The target was a UrcA family protein from Pseudoalteromonas.

Target sequence: MKKMIILIASVISIGYYLNAKASQSSFKKETEVKTFSDIYYKIETSSVSIDEIIIGATEFALTMCADRSYQEALGNTVQSCNHHFKMTKDRCASYLIKNSQRFYKDKTKVTLLTERFINCVS

Starting antibody Fv, numbered sequentially along each chain: VH: QVQLVQSGAEVKKPGASVKVSCKASGYTFKKYSINWMRQAPGQGLEWMGWILPEFGITTYADKFQGRVTFTLDTSISTAYMELSRLRSDDTAVYYCARTDGPFEPPFPALDIWGQGTLVTVSS VL: DVVMTQSPLSLPVTLGQPASISCRSSQSLVGNFFLRIPHWYLQKPGQSPQLLIYLISKRASGVPDRFSGSGSGTDFTLKISRVEAEDVGVYYCMQTGLIRSTFGQGTKLEIK

All structures and binding outcomes here were computed predictions; none was measured in an assay.

## VL K58T

VL K58, in CDR-L2, only grazed target S69. The threonine mutant was predicted to associate about as readily as the parent, here the starting design, and was not kept. VL T58 made no lasting contact, while VL L98 picked up target I118. The lysine probably contributed little.

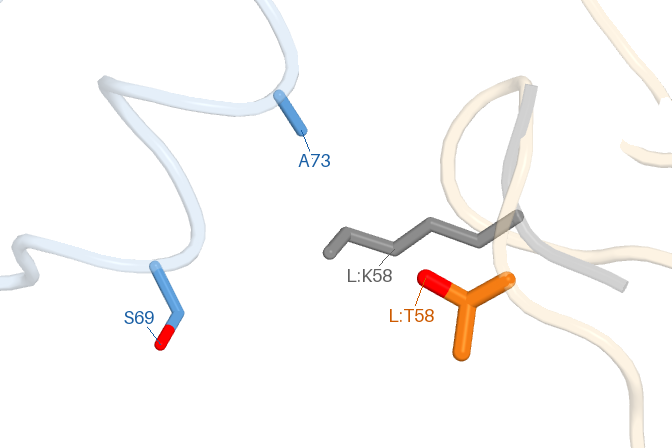
VL K58T near target S69 and A73, with the old side chain gray, the new one orange and target residues blue. Throughout, dashed lines are the polar contacts of just the one model drawn; the text goes by what most predictions agree on, which may be fewer bonds.

## VH F55W and VL F33Q

VH F55 lay against target Y40 and Y41, with a backbone hydrogen bond to K107. VL F33 met target N76, S80, C81 and H84, with a backbone bond to Q71. The computed binding call was a loss, and the parent stayed. VH W55 added target S37, but VL Q33 retained only target C81 and H84. Those lost contacts may explain the result, though neither replacement was tested alone.

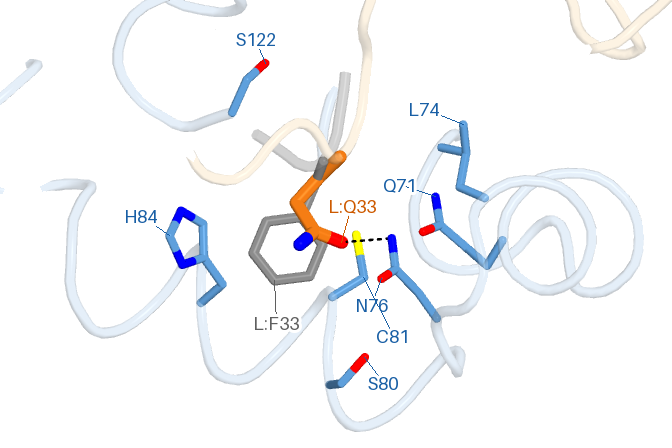
VL F33Q with target Q71, N76, S80, C81 and H84.

## VH F103G and VL N32K

VH F103 rested on target F36, while VL N32 brushed target L74, N76 and S122. The mutant's modelled hold was weaker, and it was dropped. VL K32 reached target S122 and formed a backbone bond to N76, but VH G103 had no stable contact. The pose shifted, and VL L98 traded target F60 and T114 for I118. Glycine plausibly removed hydrophobic packing and loosened CDR-H3.

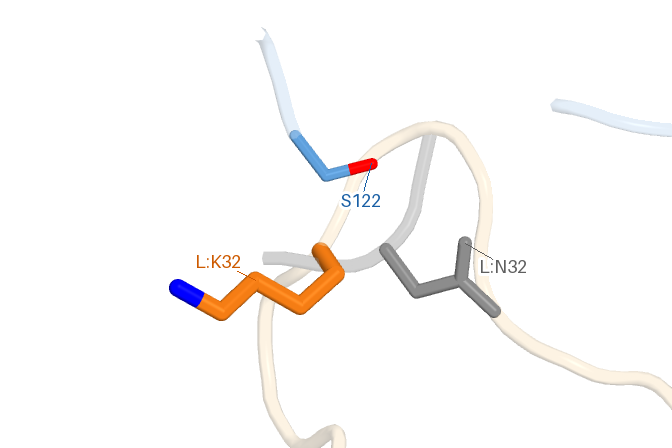
VL N32K beside target S122.

## VL L98F

VL L98, in CDR-L3, sat against target F60, T114 and E115. The phenylalanine mutant was predicted to associate more readily and became the parent. VL F98 kept those partners and added target F36, although VL I99 lost target L112. The larger ring probably filled the space by the two target phenylalanines better.

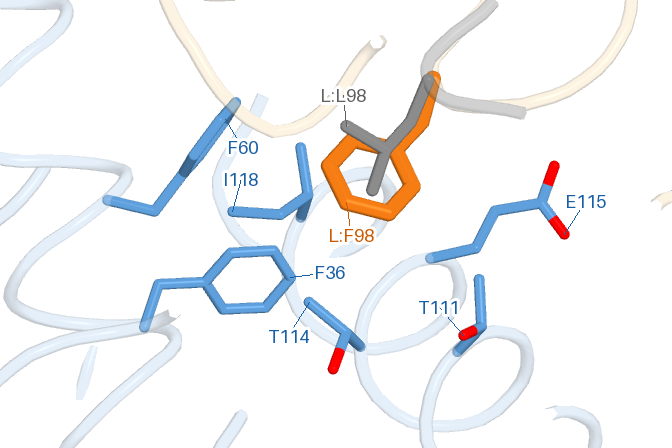
VL L98F among target F36, F60, T114 and E115.

## VH F55N and VL L55F

In this parent, VH F55 touched target S37, Y40 and Y41, and VL L55 leaned on target Y70. The predicted call was a large loss, so both replacements were discarded. VH N55 kept only the backbone bond to target K107. VL F55 touched target S69 and Y70, while VL K58 lost a hydrogen bond to target S69 and VH I57 left target T111. Taking a ring away from the target tyrosines was a likely cost, though the VL replacement may have contributed.

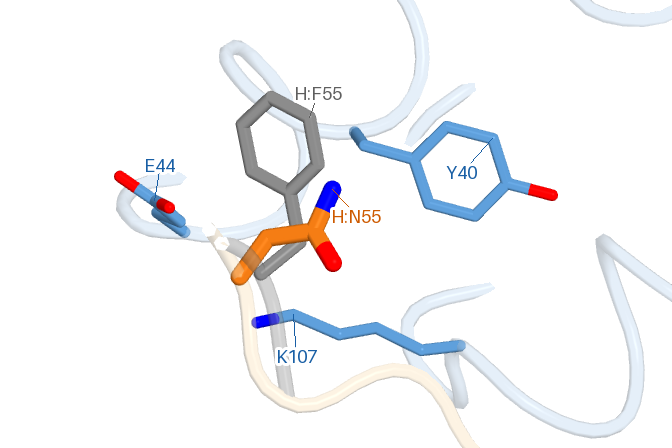
VH F55N near target Y40, E44 and K107, with the old binder laid onto the new pose.

## VH E104L and VL F98N

VH E104 skimmed target S37, and VL F98 contacted target F36, F60, T114 and E115. The computed hold was weaker, and the parent was retained. VH L104 reached target F36, while VH P105 lost target M64. VL N98 hydrogen-bonded to target N119 but kept only E115 of the former partners. The polar bond probably could not repay the lost aromatic packing, although the two effects were not separated.

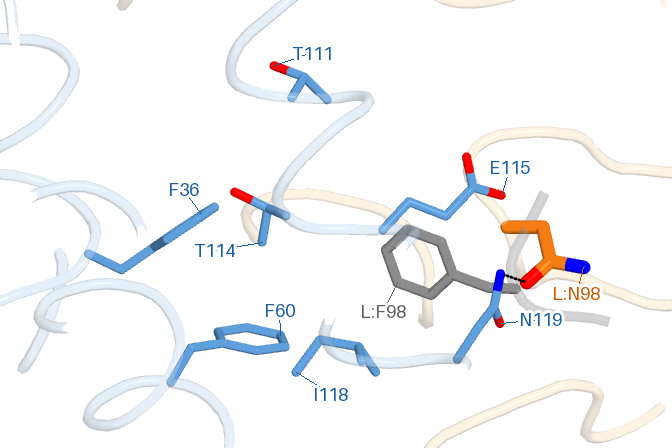
VL F98N with target F36, F60, E115 and N119.

## VL N32K

The replacement of VL N32, which lightly touched target L74, N76 and S122, was now tried alone. The mutant was expected to associate about as readily as the parent and was not adopted. VL K32 again met target S122 and made a backbone bond to N76, apparently for little net benefit. This pointed to VH F103G as the cause of the earlier loss, albeit on a different parent.

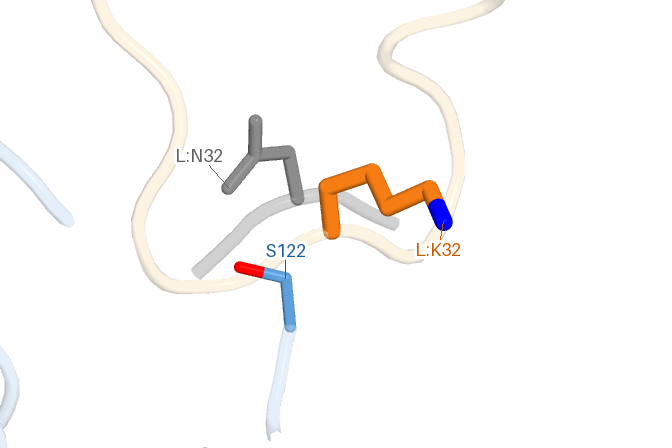
VL N32K and target S122.

## VH I57Q

VH I57, in CDR-H2, packed against target Y40 and T111. The modelled binding call was a loss, and isoleucine stayed. VH Q57 touched target Y40 and K107 and hydrogen-bonded to T111, so the contacts alone did not explain the result. Stripping water from a polar amide may have cost more than the bond returned.

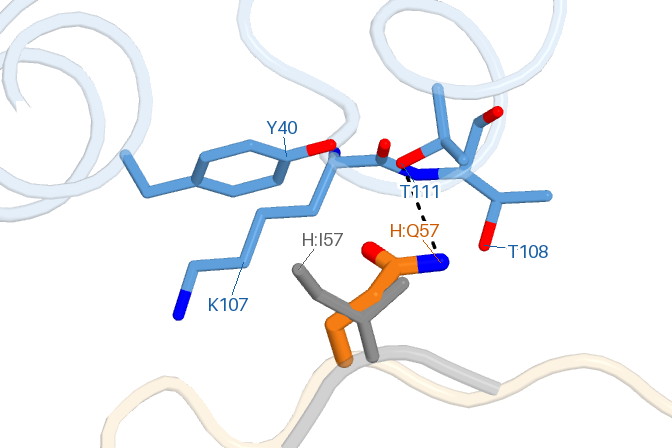
VH I57Q near target Y40, K107, T108 and T111.

## VH F103M

VH F103, in CDR-H3, lay on target F36. With methionine there, the predicted hold was essentially unchanged, and the parent stood. VH M103 touched target F36 and Y40. A flexible hydrophobic side chain could apparently stand in for the ring, whereas glycine offered nothing to pack.

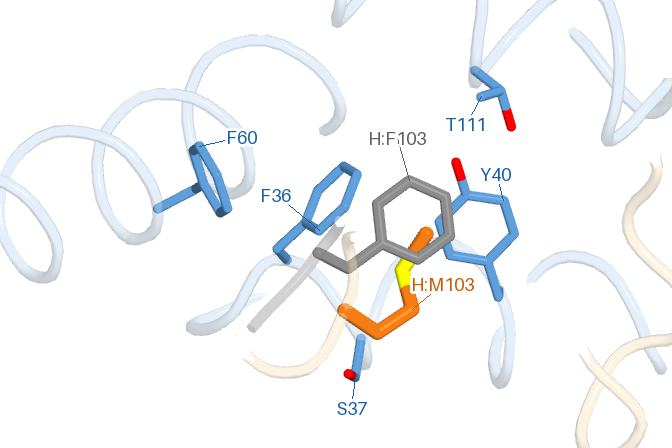
VH F103M with target F36, S37, Y40 and F60.

## VL I99T

VL I99, in CDR-L3, contacted target T111 and E115. The computed call was no real change, and the replacement was left out. VL T99 lost target T111 but touched and hydrogen-bonded to E115. Elsewhere, VL I56 gained target L74 and VH I57 lost target T111. The new interactions may have roughly offset the lost packing.

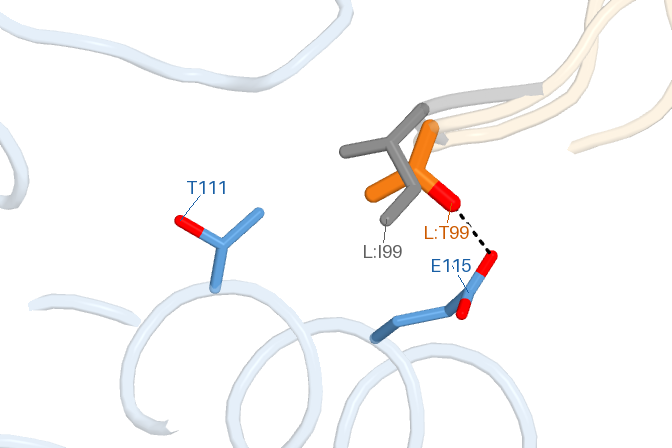
VL I99T beside target T111 and E115, with the old binder superimposed on the new pose.

## VL R36K and VL I99D

VL R36 hydrogen-bonded to target N119, and VL I99 sat against target T111 and E115. The modelled hold was far weaker, and the mutant was rejected. VL K36 found no steady partner, VL D99 put a negative charge near target E115, and VH I57 lost target T111. Since neutral threonine had been tolerated at VL 99, charge repulsion was a likely cause, perhaps compounded by losing the arginine's bond.

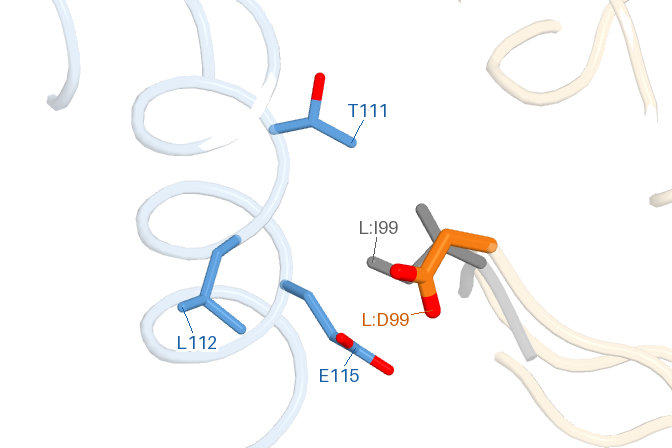
VL I99D with target T111, L112 and E115.

## VH I57L and VH E104F

VH I57 touched target Y40 and T111, while VH E104 scarcely reached target S37. This mutant was predicted to associate more readily, and both replacements entered the parent. VH L57 lay against target Y40 and K107. VH F104 took over target F36 from VH F103, and VH P105 lost target M64. Swapping a charge for a ring beside target F36 may have helped, and leucine kept VH 57 hydrophobic, but neither replacement could be credited alone.

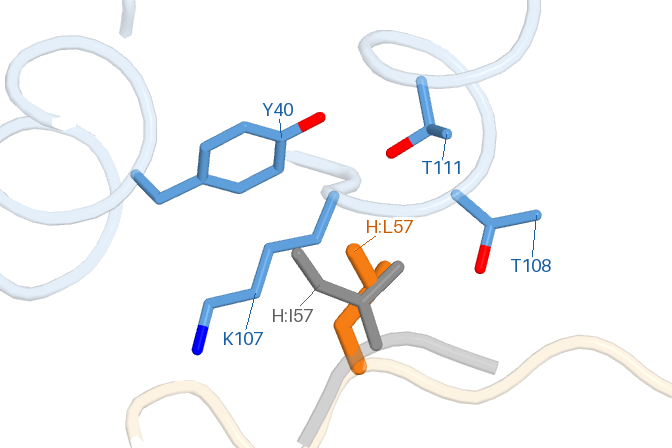
VH I57L among target Y40, K107, T108 and T111.

## VL N32K and VL L35G

In the new parent, VL N32 made a backbone bond to target N76, and VL L35 rested on target N119. The predicted binding call was a gain, and both replacements were carried forward. VL K32 kept its bond, and VL G35 formed a backbone bond to target Y70. VL F98 also gained target T111, and VL I99 regained target L112. Glycine may have let CDR-L1 settle closer. The lysine's earlier neutrality fitted that reading, but glycine was never tested alone.

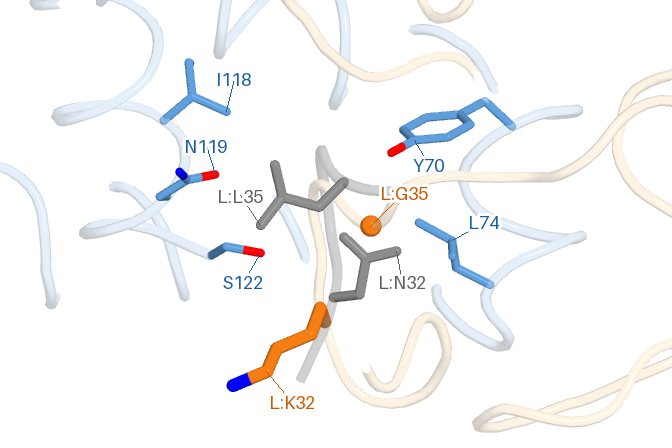
VL L35G and VL N32K with target Y70, L74, I118, N119 and S122.

## VH F55Q and VL F33H

VH F55 still lay against target Y40 and Y41, and VL F33 against target N76, S80, C81 and H84. The computed hold was weaker, so the parent remained. VL H33 preserved its contacts and added a hydrogen bond to target S80. VH Q55 lost target Y41, and VH F104 exchanged target Y40 for T111. Poorer packing on the target tyrosines was a plausible cause, though the more polar histidine could also have mattered.

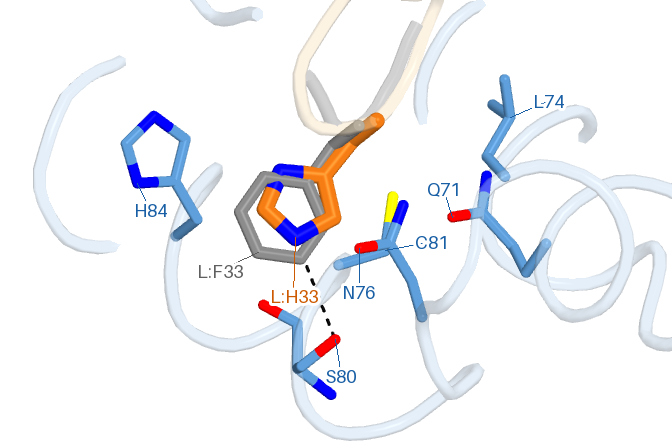
VL F33H near target Q71, N76, S80, C81 and H84.

## The resulting design and the target's preferences

The best design combined VH I57L and E104F with VL N32K, L35G and L98F, and was predicted to bind far better than the start.

Final sequence: VH: QVQLVQSGAEVKKPGASVKVSCKASGYTFKKYSINWMRQAPGQGLEWMGWILPEFGLTTYADKFQGRVTFTLDTSISTAYMELSRLRSDDTAVYYCARTDGPFFPPFPALDIWGQGTLVTVSS VL: DVVMTQSPLSLPVTLGQPASISCRSSQSLVGKFFGRIPHWYLQKPGQSPQLLIYLISKRASGVPDRFSGSGSGTDFTLKISRVEAEDVGVYYCMQTGFIRSTFGQGTKLEIK

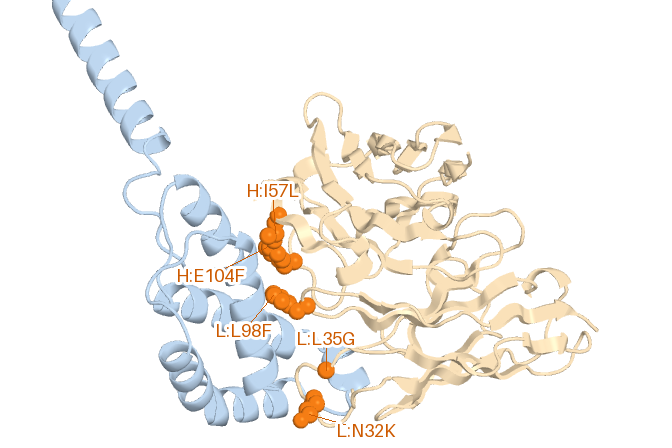
The whole final complex, with the target pale blue, the binder pale orange and side chains that differ from the start as orange spheres.

The predictions favored hydrophobic packing on the target's helical aromatic residues. The clearest case was phenylalanine at VL 98, against target F36 and F60. Paired replacements also supported phenylalanine at VH 55 and VH 104 and leucine at VH 57, around target F36, Y40 and Y41. VH 103 accepted either phenylalanine or methionine.

In CDR-L1, the favored combination held VL K32, F33, G35 and R36, the last ending in a salt bridge with target E115. VL F34 nestled among target A61, M64, C65, I118 and V121, while VH F107, VL I37 and VL L55 covered target Y70, though none of these four was varied alone.

The predictions disfavored glutamine at VH 57 and, on evidence from paired replacements, amide side chains at VH 55, VL 33 or VL 98, glycine at VH 103, and an acidic residue at VL 99 beside target E115. Trading a hydrophobic side chain for a polar one that added a hydrogen bond was at best neutral.